Q: What is the target, and where does the binder sit?

A: The target is the bacterial twitching motility protein PilT, possibly just one domain of it. The site is mostly helical, with aromatic and aliphatic side chains among polar and charged ones. Every structure and binding outcome here is predicted rather than measured.

Q: The target sequence is: MNIIDSSGWLEYFADGPHAPFFADAITKSNPDDIIVPTIIIYEVFKKILDEKNEDIALQVIAQLKRFHVVPFDEDIALAAAKISESYKIPMADSIIYATAKKYDAWIWTKDDDFKNLPKVKYCDTK

The starting minibinder, 64 residues long, is: MLYEVTLTKEEKERFKRALEILKEEGDPLPEIKEEGDLIGVDFEEPPKSPRAWVRFFIVLAKRQ

In silico complex, binder last:
């Protein structure tokens, strides 16, 4: 199972230099094995809304909704709070990591905050 | 699904890139017919590639 974080989705849709890295996770997996936490929907929608327009942002979200969307529920919230306290990482990253642990998923990311955590496929952009 | 559109030079470049993405991500290419400035595009099924689909939306769905 795979979680692509917001940095990965944005790279993929923008056709950035590292889009092929994230395309491997996206196109070579069954749709049900791609986990999309709702915090990532928030971050991706907000970013595209700010940089493009709502029509494009909604089309991107429609594509994300073809995968396994996982809400930020109480179970994940409590786990994320403990992770944030233990690892000293931001709230959004702790929610993503808590969701990844719940589904035994790999995290695909460009974000340095994840790179030293277990089960992370880190894309080094430097 | 059949689209009939007239594309600007910039839109043609975006369309060509979207076709390349289909190929890269293992989707079948649509049938394309050009008659002057008019381009006919026929998909048998919607693209499975998330980013290819969005790029086709930008080019094919926004008509004026």
């Amino acid at each position: 199972m795979n979680i692509i974080d917001s940095s990965g989705w944005l790279e993929y849709f923008a056709d950035g230099p590292h889009a092929p890295f994230f395309a491997d996770a996206i196109t070579k997996s069954n749709p049900d094995d791609i986990i999309v936490p709702t915090i990532i929907i928030y971050e991706v929608f907000k970013k595209i809304l700010d940089e493009k327009n709502e029509d494009i942002a909604l089309q991107v979200i429609a594509q994300l909704k073809r995968f396994h969307v996982v809400p930020f529920d109480e179970d994940i919230a409590l786990a994320a709070a403990k992770i944030s306290e233990s690892y000293k990482i931001p709230m959004a990253d702790s929610i993503i990591y808590a969701t990844a642990k719940k589904y035994d998923a790999w995290i695909w990311t460009k974000d340095d905050d994840f790179k030293n955590l277990p089960k992370v496929k880190y894309c080094d952009t430097k | 699904m059949l689209y009939e559109v007239t594309l600007t030079k910039e839109e043609k470049e975006r369309f060509k890139r979207a076709l390349e993405i289909l190929k890269e991500e293992g989707d079948p290419l649509p049938e394309i017919k050009e008659e002057g400035d008019l381009i006919g595009v026929d998909f048998e099924e919607p693209p499975k590639s998330p980013r290819a689909w969005v790029r086709f939306f930008i080019v094919l769905a926004k008509r004026q």

How do they meet?

A: The binder's second helix supplies most of the interface, lying against target residues that include Tyr12, Phe13, Gln59 and Gln63. Its first helix and a loop add further contacts. This is the initial working design, which each trial modifies and is compared with.

Q: Trial 1 is Lys48Asp/Ser49Ile, in a binder loop. What happens?

A: The backbone of Lys48 hydrogen-bonds to target Arg66, and Ser49 grazes target Tyr12. The variant is a far poorer predicted binder. It has no reliable placement on the target, and the effects of the two substitutions cannot be separated.

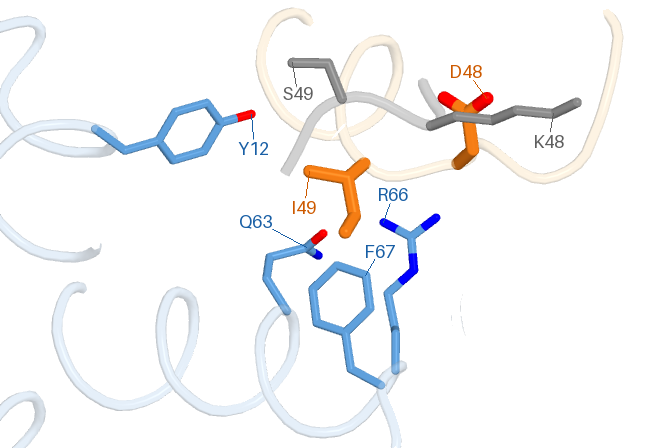
Lys48Asp/Ser49Ile is overlaid on the earlier pose, with old side chains gray, new ones orange, and target Tyr12, Gln63, Arg66 and Phe67 blue. The close-ups each come from a single predicted structure, whose polar contacts are dashed; the text follows the consensus of the predictions, so the two can differ.

Q: What about trial 2, Arg51Gln/Val54Met, in the second helix?

A: Arg51 lies against target Tyr12 and Phe13, bonds to Tyr12 through its backbone, and forms a salt bridge with Asp15. Val54 touches target Phe13, Gln59 and Val60. Together the substitutions give a much poorer predicted binder, with no dependable pose. Lost charge or added bulk could be responsible.

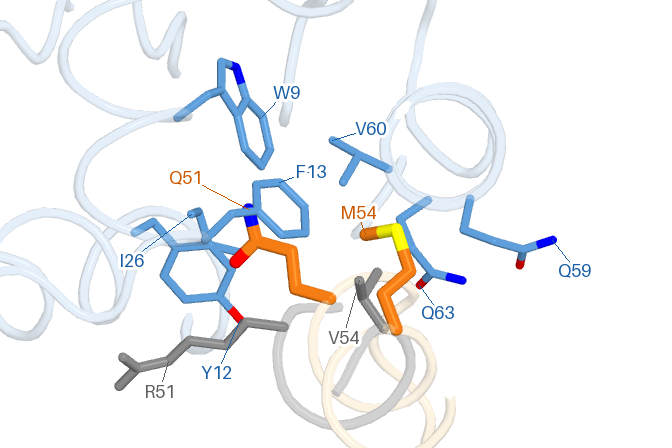
Arg51Gln/Val54Met is superimposed on the earlier pose near target Tyr12, Phe13, Gln59 and Val60.

Q: Trial 3 pairs Arg51Lys/Lys62Leu. How does that fare?

A: Arg51 engages target Tyr12, Phe13 and Asp15, while Lys62, further along the binder helix, has no consistent partner. This is a far poorer predicted binder, and its position is unresolved. Positive charge alone may not replace arginine, though Lys62Leu could also contribute.

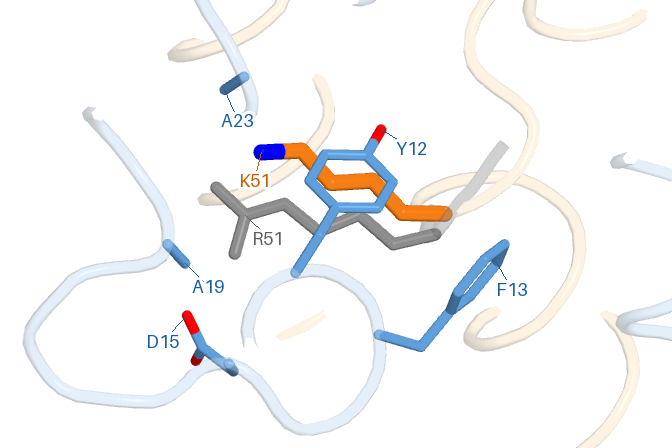
Arg51Lys is laid over the earlier pose beside target Tyr12, Phe13 and Asp15.

Q: And trial 4, Glu25Gln/Ile58Met?

A: Glu25, in the binder's first helix, hydrogen-bonds to target Tyr12 and rests against it and Thr27. Ile58, in the second, touches target Ile56. Although both substitutions are conservative, the result is a much poorer predicted binder. No trustworthy pose emerges to show why.

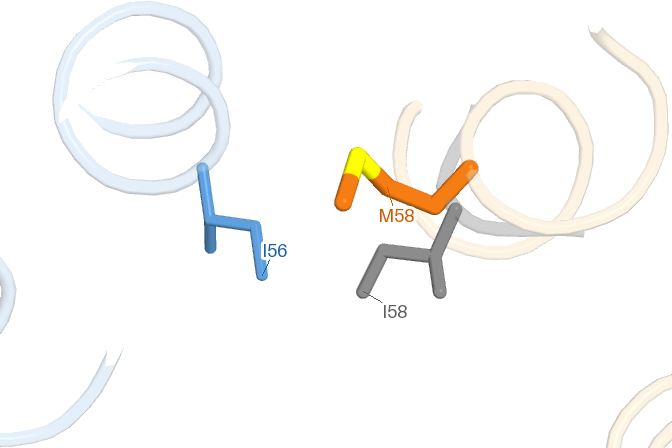
Ile58Met appears on the earlier pose next to target Ile56.

Q: What comes of Glu25Val/Pro47Arg in trial 5?

A: Glu25 meets target Tyr12 and Thr27, and the binder's loop residue Pro47 just brushes target Arg66. The pair makes a far poorer predicted binder, without a settled placement. Valine's side chain cannot hydrogen-bond, and removing proline may loosen the loop; either might matter.

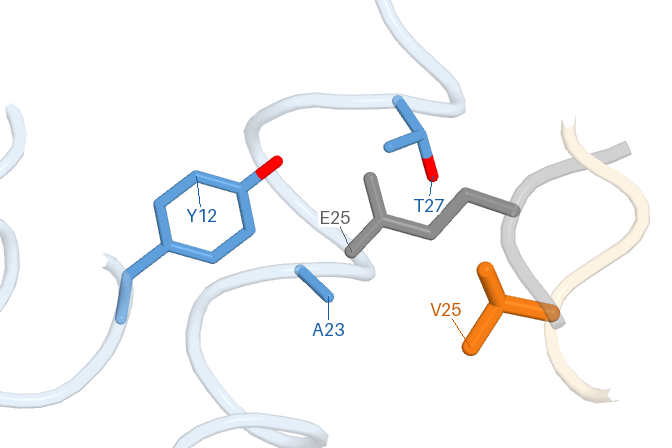
Glu25Val is overlaid on the earlier pose near target Tyr12, Ala23 and Thr27.

Q: Trial 6 is Pro50Glu alone. Where does that sit?

A: Pro50 lies at the start of the second helix, nestled among target Tyr12, Phe13, Ile26, Gln63 and Phe67. With glutamate, the design is a much poorer predicted binder and cannot be placed reliably. Burying a charge in this largely hydrophobic pocket is probably costly.

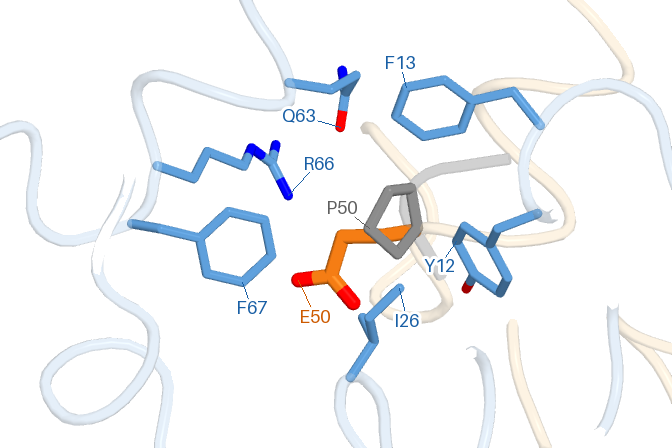
Pro50Glu is shown among target Tyr12, Phe13, Ile26, Gln63 and Phe67.

Q: What does Trp53Asn do in trial 7?

A: Trp53, on the second helix, leans against target Gln63. The variant is a better predicted binder and becomes the working design. Its asparagine keeps that contact and adds a hydrogen bond to Gln63, suggesting that a small amide suits this polar partner more than a bulky ring does.

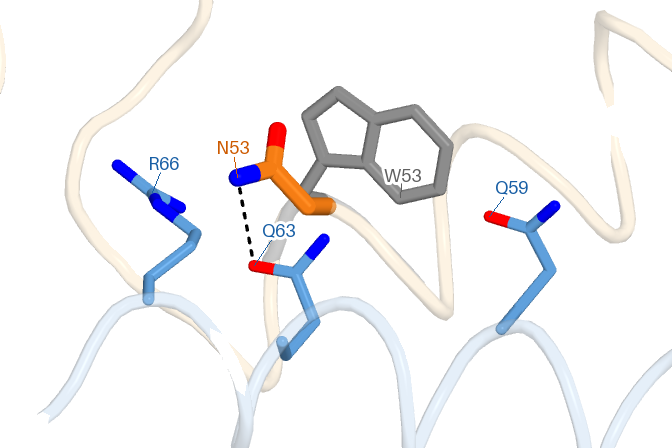
Trp53Asn is shown with target Gln59, Gln63 and Arg66.

Q: How about Arg17Thr, trial 8?

A: Arg17 reaches from the first helix to form a salt bridge with target Asp15. Threonine leaves a far poorer predicted binder, with an uncertain pose. Being short and neutral, it cannot make that bridge, which likely helps anchor the helix.

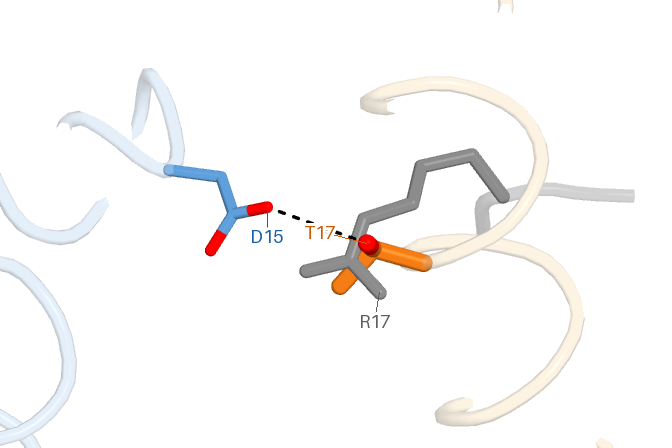
Arg17Thr is shown with target Asp15.

Q: Trial 9 returns to the loop with Ser49His. What follows?

A: Ser49 only skims target Tyr12 and Gln63. The histidine variant is a much poorer predicted binder and lacks a credible placement. Such light contacts do not explain this, though a small residue may be needed just before the helix begins.

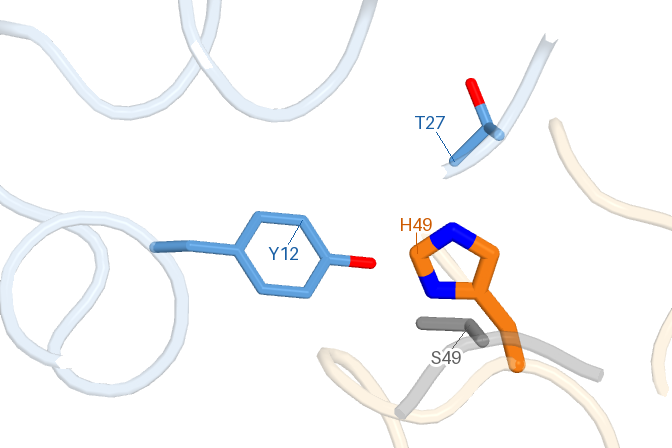
Ser49His appears near target Tyr12 and Thr27.

Q: And Lys48Arg/Val54Asn in trial 10?

A: Lys48 bonds through its backbone to target Arg66, and Val54 sits against target Phe13, Gln59 and Val60. The outcome is a far poorer predicted binder. Arg48 merely brushes the target, while Asn54 touches target Gln63 instead. Binder Glu25 and Ser49 gain contacts, but Pro50 loses target Gln63 and Ile58 loses target Ile56. A polar residue on the hydrophobic patch may shift the helix, although neither substitution is isolated.

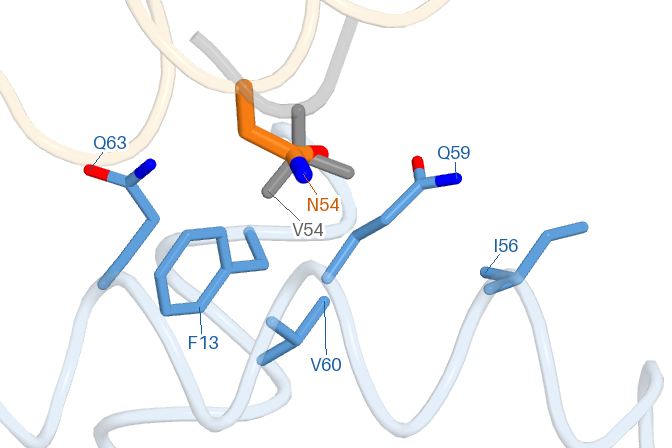
Val54Asn is shown with target Phe13, Gln59, Val60 and Gln63.

Q: Trial 11 introduces two tyrosines, Glu25Tyr/Phe57Tyr. With what result?

A: Glu25 hydrogen-bonds to target Tyr12, and Phe57, on the second helix, rests on target Gln59. This combination is a much poorer predicted binder. With no dependable pose, the trial cannot say which tyrosine is responsible.

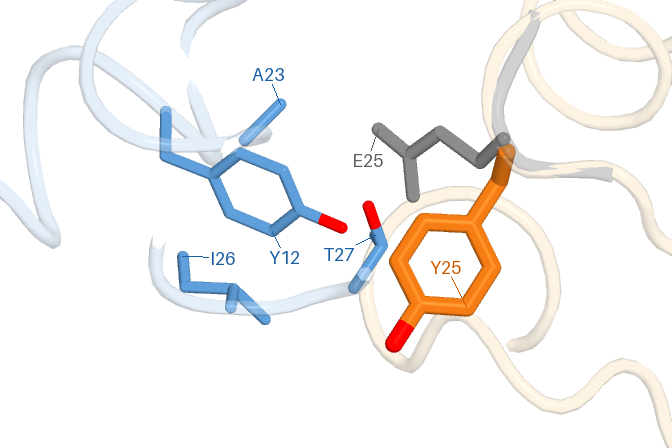
Glu25Tyr is superimposed on the earlier pose beside target Tyr12, Ala23, Ile26 and Thr27.

Q: What about Lys48Tyr, trial 12?

A: Lys48 has its backbone hydrogen bond to target Arg66. Tyrosine here yields a far poorer predicted binder, whose placement is unresolved. A backbone contact does not explain a side-chain preference; perhaps the loop's shape changes.

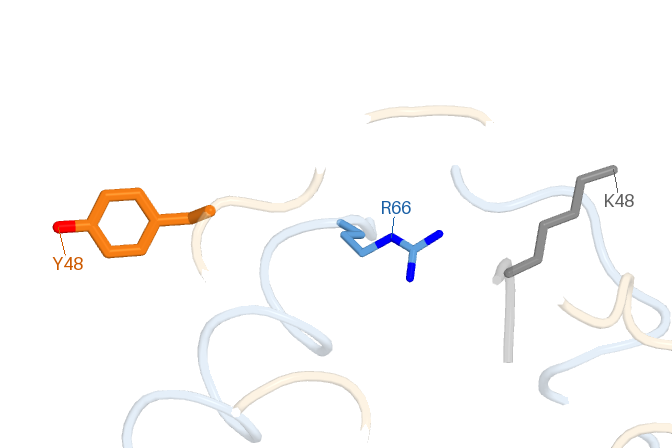
Lys48Tyr is laid over the earlier pose near target Arg66.

Q: Trial 13 is Leu2Arg/Asp42Glu. What do those positions do?

A: They lie in the binder's first and third strands, and neither has a lasting target contact. The variant is a better predicted binder, so both substitutions join the working design. The new residues have no consistent target partners either, which leaves the gain unexplained.

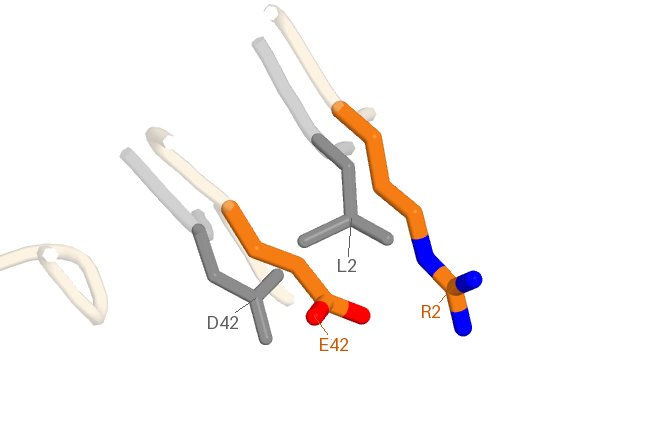
Leu2Arg/Asp42Glu is shown with no target residue close enough to draw.

Q: How does Arg55Val fare in trial 14?

A: Arg55, on the second helix, hydrogen-bonds to the backbone of target Phe13. Replacing it produces a much poorer predicted binder. Valine finds no regular partner, binder Arg51 and Asn53 lose their hydrogen bonds to target Tyr12 and Gln63, and Val54 leaves target Gln59. The long arginine seems to help seat the whole helix.

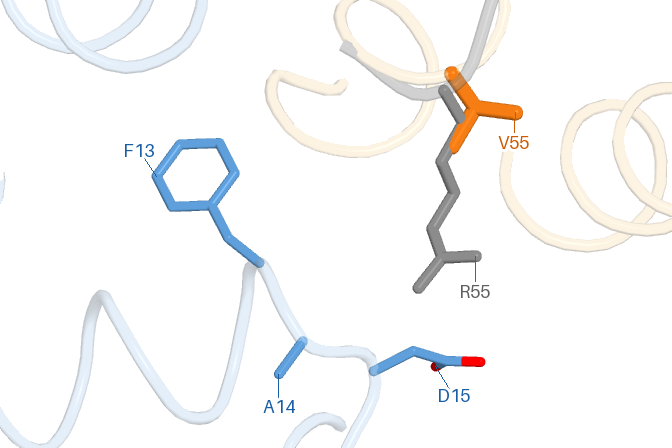
Arg55Val appears beside target Phe13, Ala14 and Asp15.

Q: And trial 15, Glu25Pro/Pro50Leu?

A: Glu25 touches target Tyr12 and Thr27, while Pro50 fills the target's aromatic pocket. This is a far poorer predicted binder, with no convincing pose. Proline may disrupt the first helix, leucine may overfill the pocket, or both.

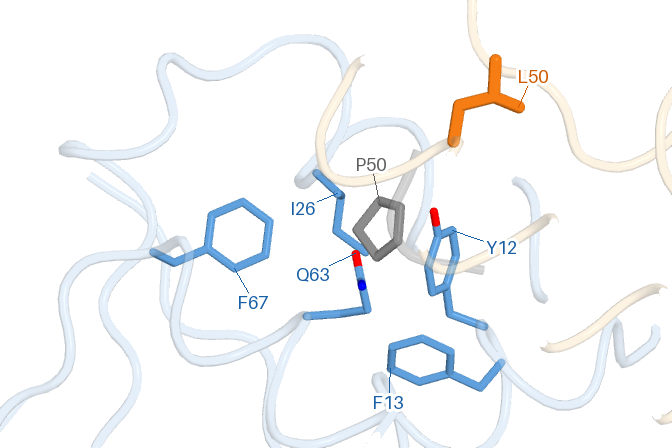
Pro50Leu is overlaid on the earlier pose among target Tyr12, Phe13, Ile26, Gln63 and Phe67.

Q: Trial 16 combines Arg14Glu/Phe57Tyr. What happens?

A: Arg14, in the binder's first helix, has no persistent target contact, and Phe57 rests on target Gln59. The pair gives a better predicted binder and is carried into the working design. Tyr57 keeps that contact while also touching and hydrogen-bonding to target Asp55. Binder Arg55 trades its bond to target Phe13 for a salt bridge with Asp15. The new hydroxyl plausibly helps, though Arg14Glu may share the credit. This also points to Glu25Tyr as the likelier problem in trial 11.

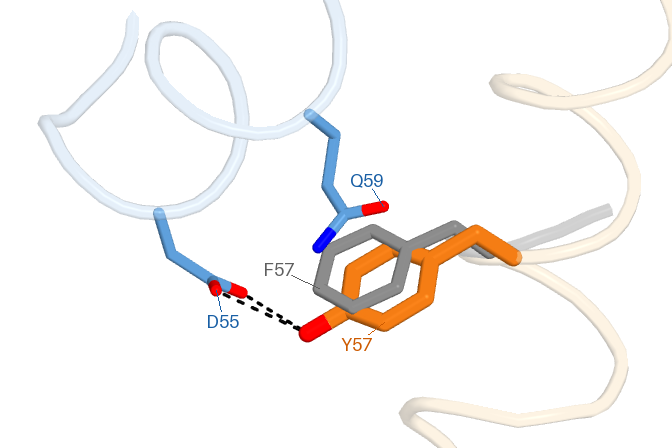
Phe57Tyr is shown with target Asp55 and Gln59.

Q: What does Glu25Ser do by itself in trial 17?

A: Glu25 still hydrogen-bonds to target Tyr12 and lies against it and Thr27. Serine makes the design a much poorer predicted binder. It holds none of those contacts, and binder Val54 loses target Gln59. Serine is probably too short, but the earlier glutamine variant suggests that charge might count too.

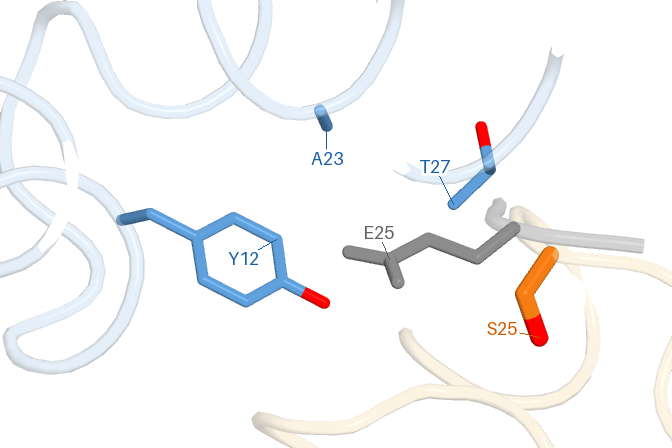
Glu25Ser appears near target Tyr12, Ala23 and Thr27.

Q: How about trial 18, Arg51Met/Asn53His?

A: Arg51 contacts target Tyr12 and Phe13 and pairs with Asp15; binder Asn53 hydrogen-bonds to target Gln63. The variant is a poorer predicted binder. His53 preserves the Gln63 bond, and Met51 keeps the backbone bond and aromatic contacts. However, methionine touches Asp15 without a salt bridge, and binder Arg55 loses its bridge too. Weaker charge pairing is the likely cause, though histidine cannot be cleared.

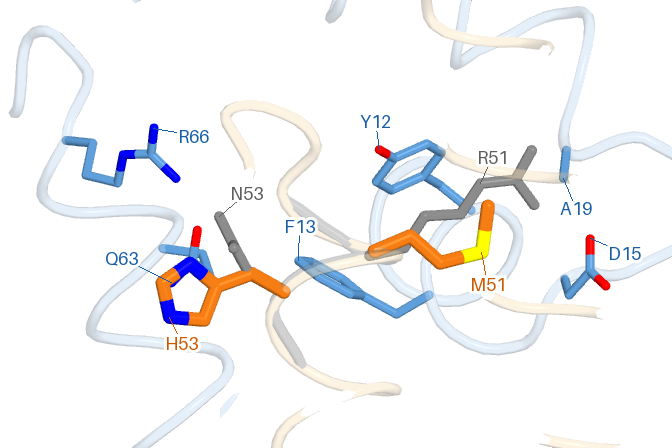
Arg51Met/Asn53His is shown with target Tyr12, Phe13, Asp15 and Gln63.

Q: And Arg51Gln/Val54Tyr in trial 19?

A: Arg51 spans target Tyr12, Phe13 and Asp15, and Val54 meets target Phe13, Gln59 and Val60. A far poorer predicted binder results. Gln51 hydrogen-bonds to target Tyr12 but forms no salt bridge, while Tyr54 lies against target Phe13, Ile56 and Val60. Binder Arg55 swaps its bridge for a bond to the target's Phe13 backbone, binder Asn53 loses its hydrogen bond, and Tyr57 no longer packs against target Asp55. Lost charge and extra bulk may both contribute.

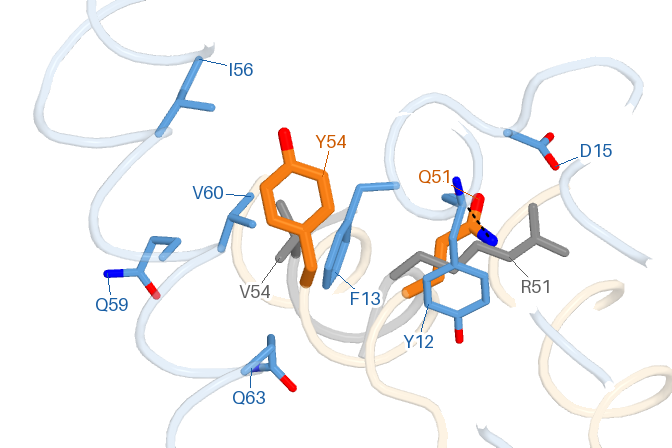
Arg51Gln/Val54Tyr appears among target Tyr12, Phe13, Asp15, Ile56 and Val60.

Q: Which design is best overall?

A: The working design from trial 16, carrying Leu2Arg/Arg14Glu/Asp42Glu/Trp53Asn/Phe57Tyr, is a far better predicted binder than the start, with a confidently modelled interface. Its sequence is: MRYEVTLTKEEKEEFKRALEILKEEGDPLPEIKEEGDLIGVEFEEPPKSPRANVRFYIVLAKRQ

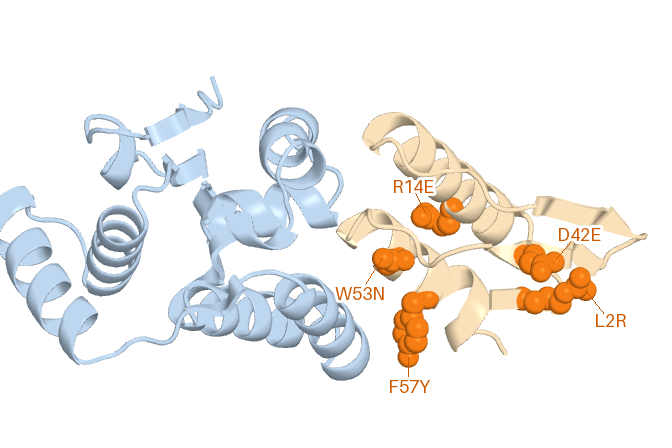
The whole final complex shows the target in pale blue and the binder in pale orange, with side chains that differ from the start as orange spheres.

Q: So what does this target want from a binder?

A: The predictions favor a compact hydrophobic centre. Binder Pro50 occupies the pocket lined by target Tyr12, Phe13, Ile26 and Phe67, Val54 covers target Phe13 and Val60, and Ile58 meets target Ile56.

Around that centre, they favor matched polar partners. Binder Arg17, Arg51 and Arg55 all pair with target Asp15, Glu25 reaches target Tyr12, and a small amide at binder position 53 bonds to target Gln63. Target Asp55 takes a hydrogen bond from binder Tyr57 and a salt bridge from binder Lys62.

Single substitutions argue against putting a negative charge at binder position 50, shortening Arg17, Glu25 or Arg55, or placing aromatic rings at loop positions 48 and 49. Less directly, paired substitutions argue against replacing Arg51 or making Val54 larger or polar.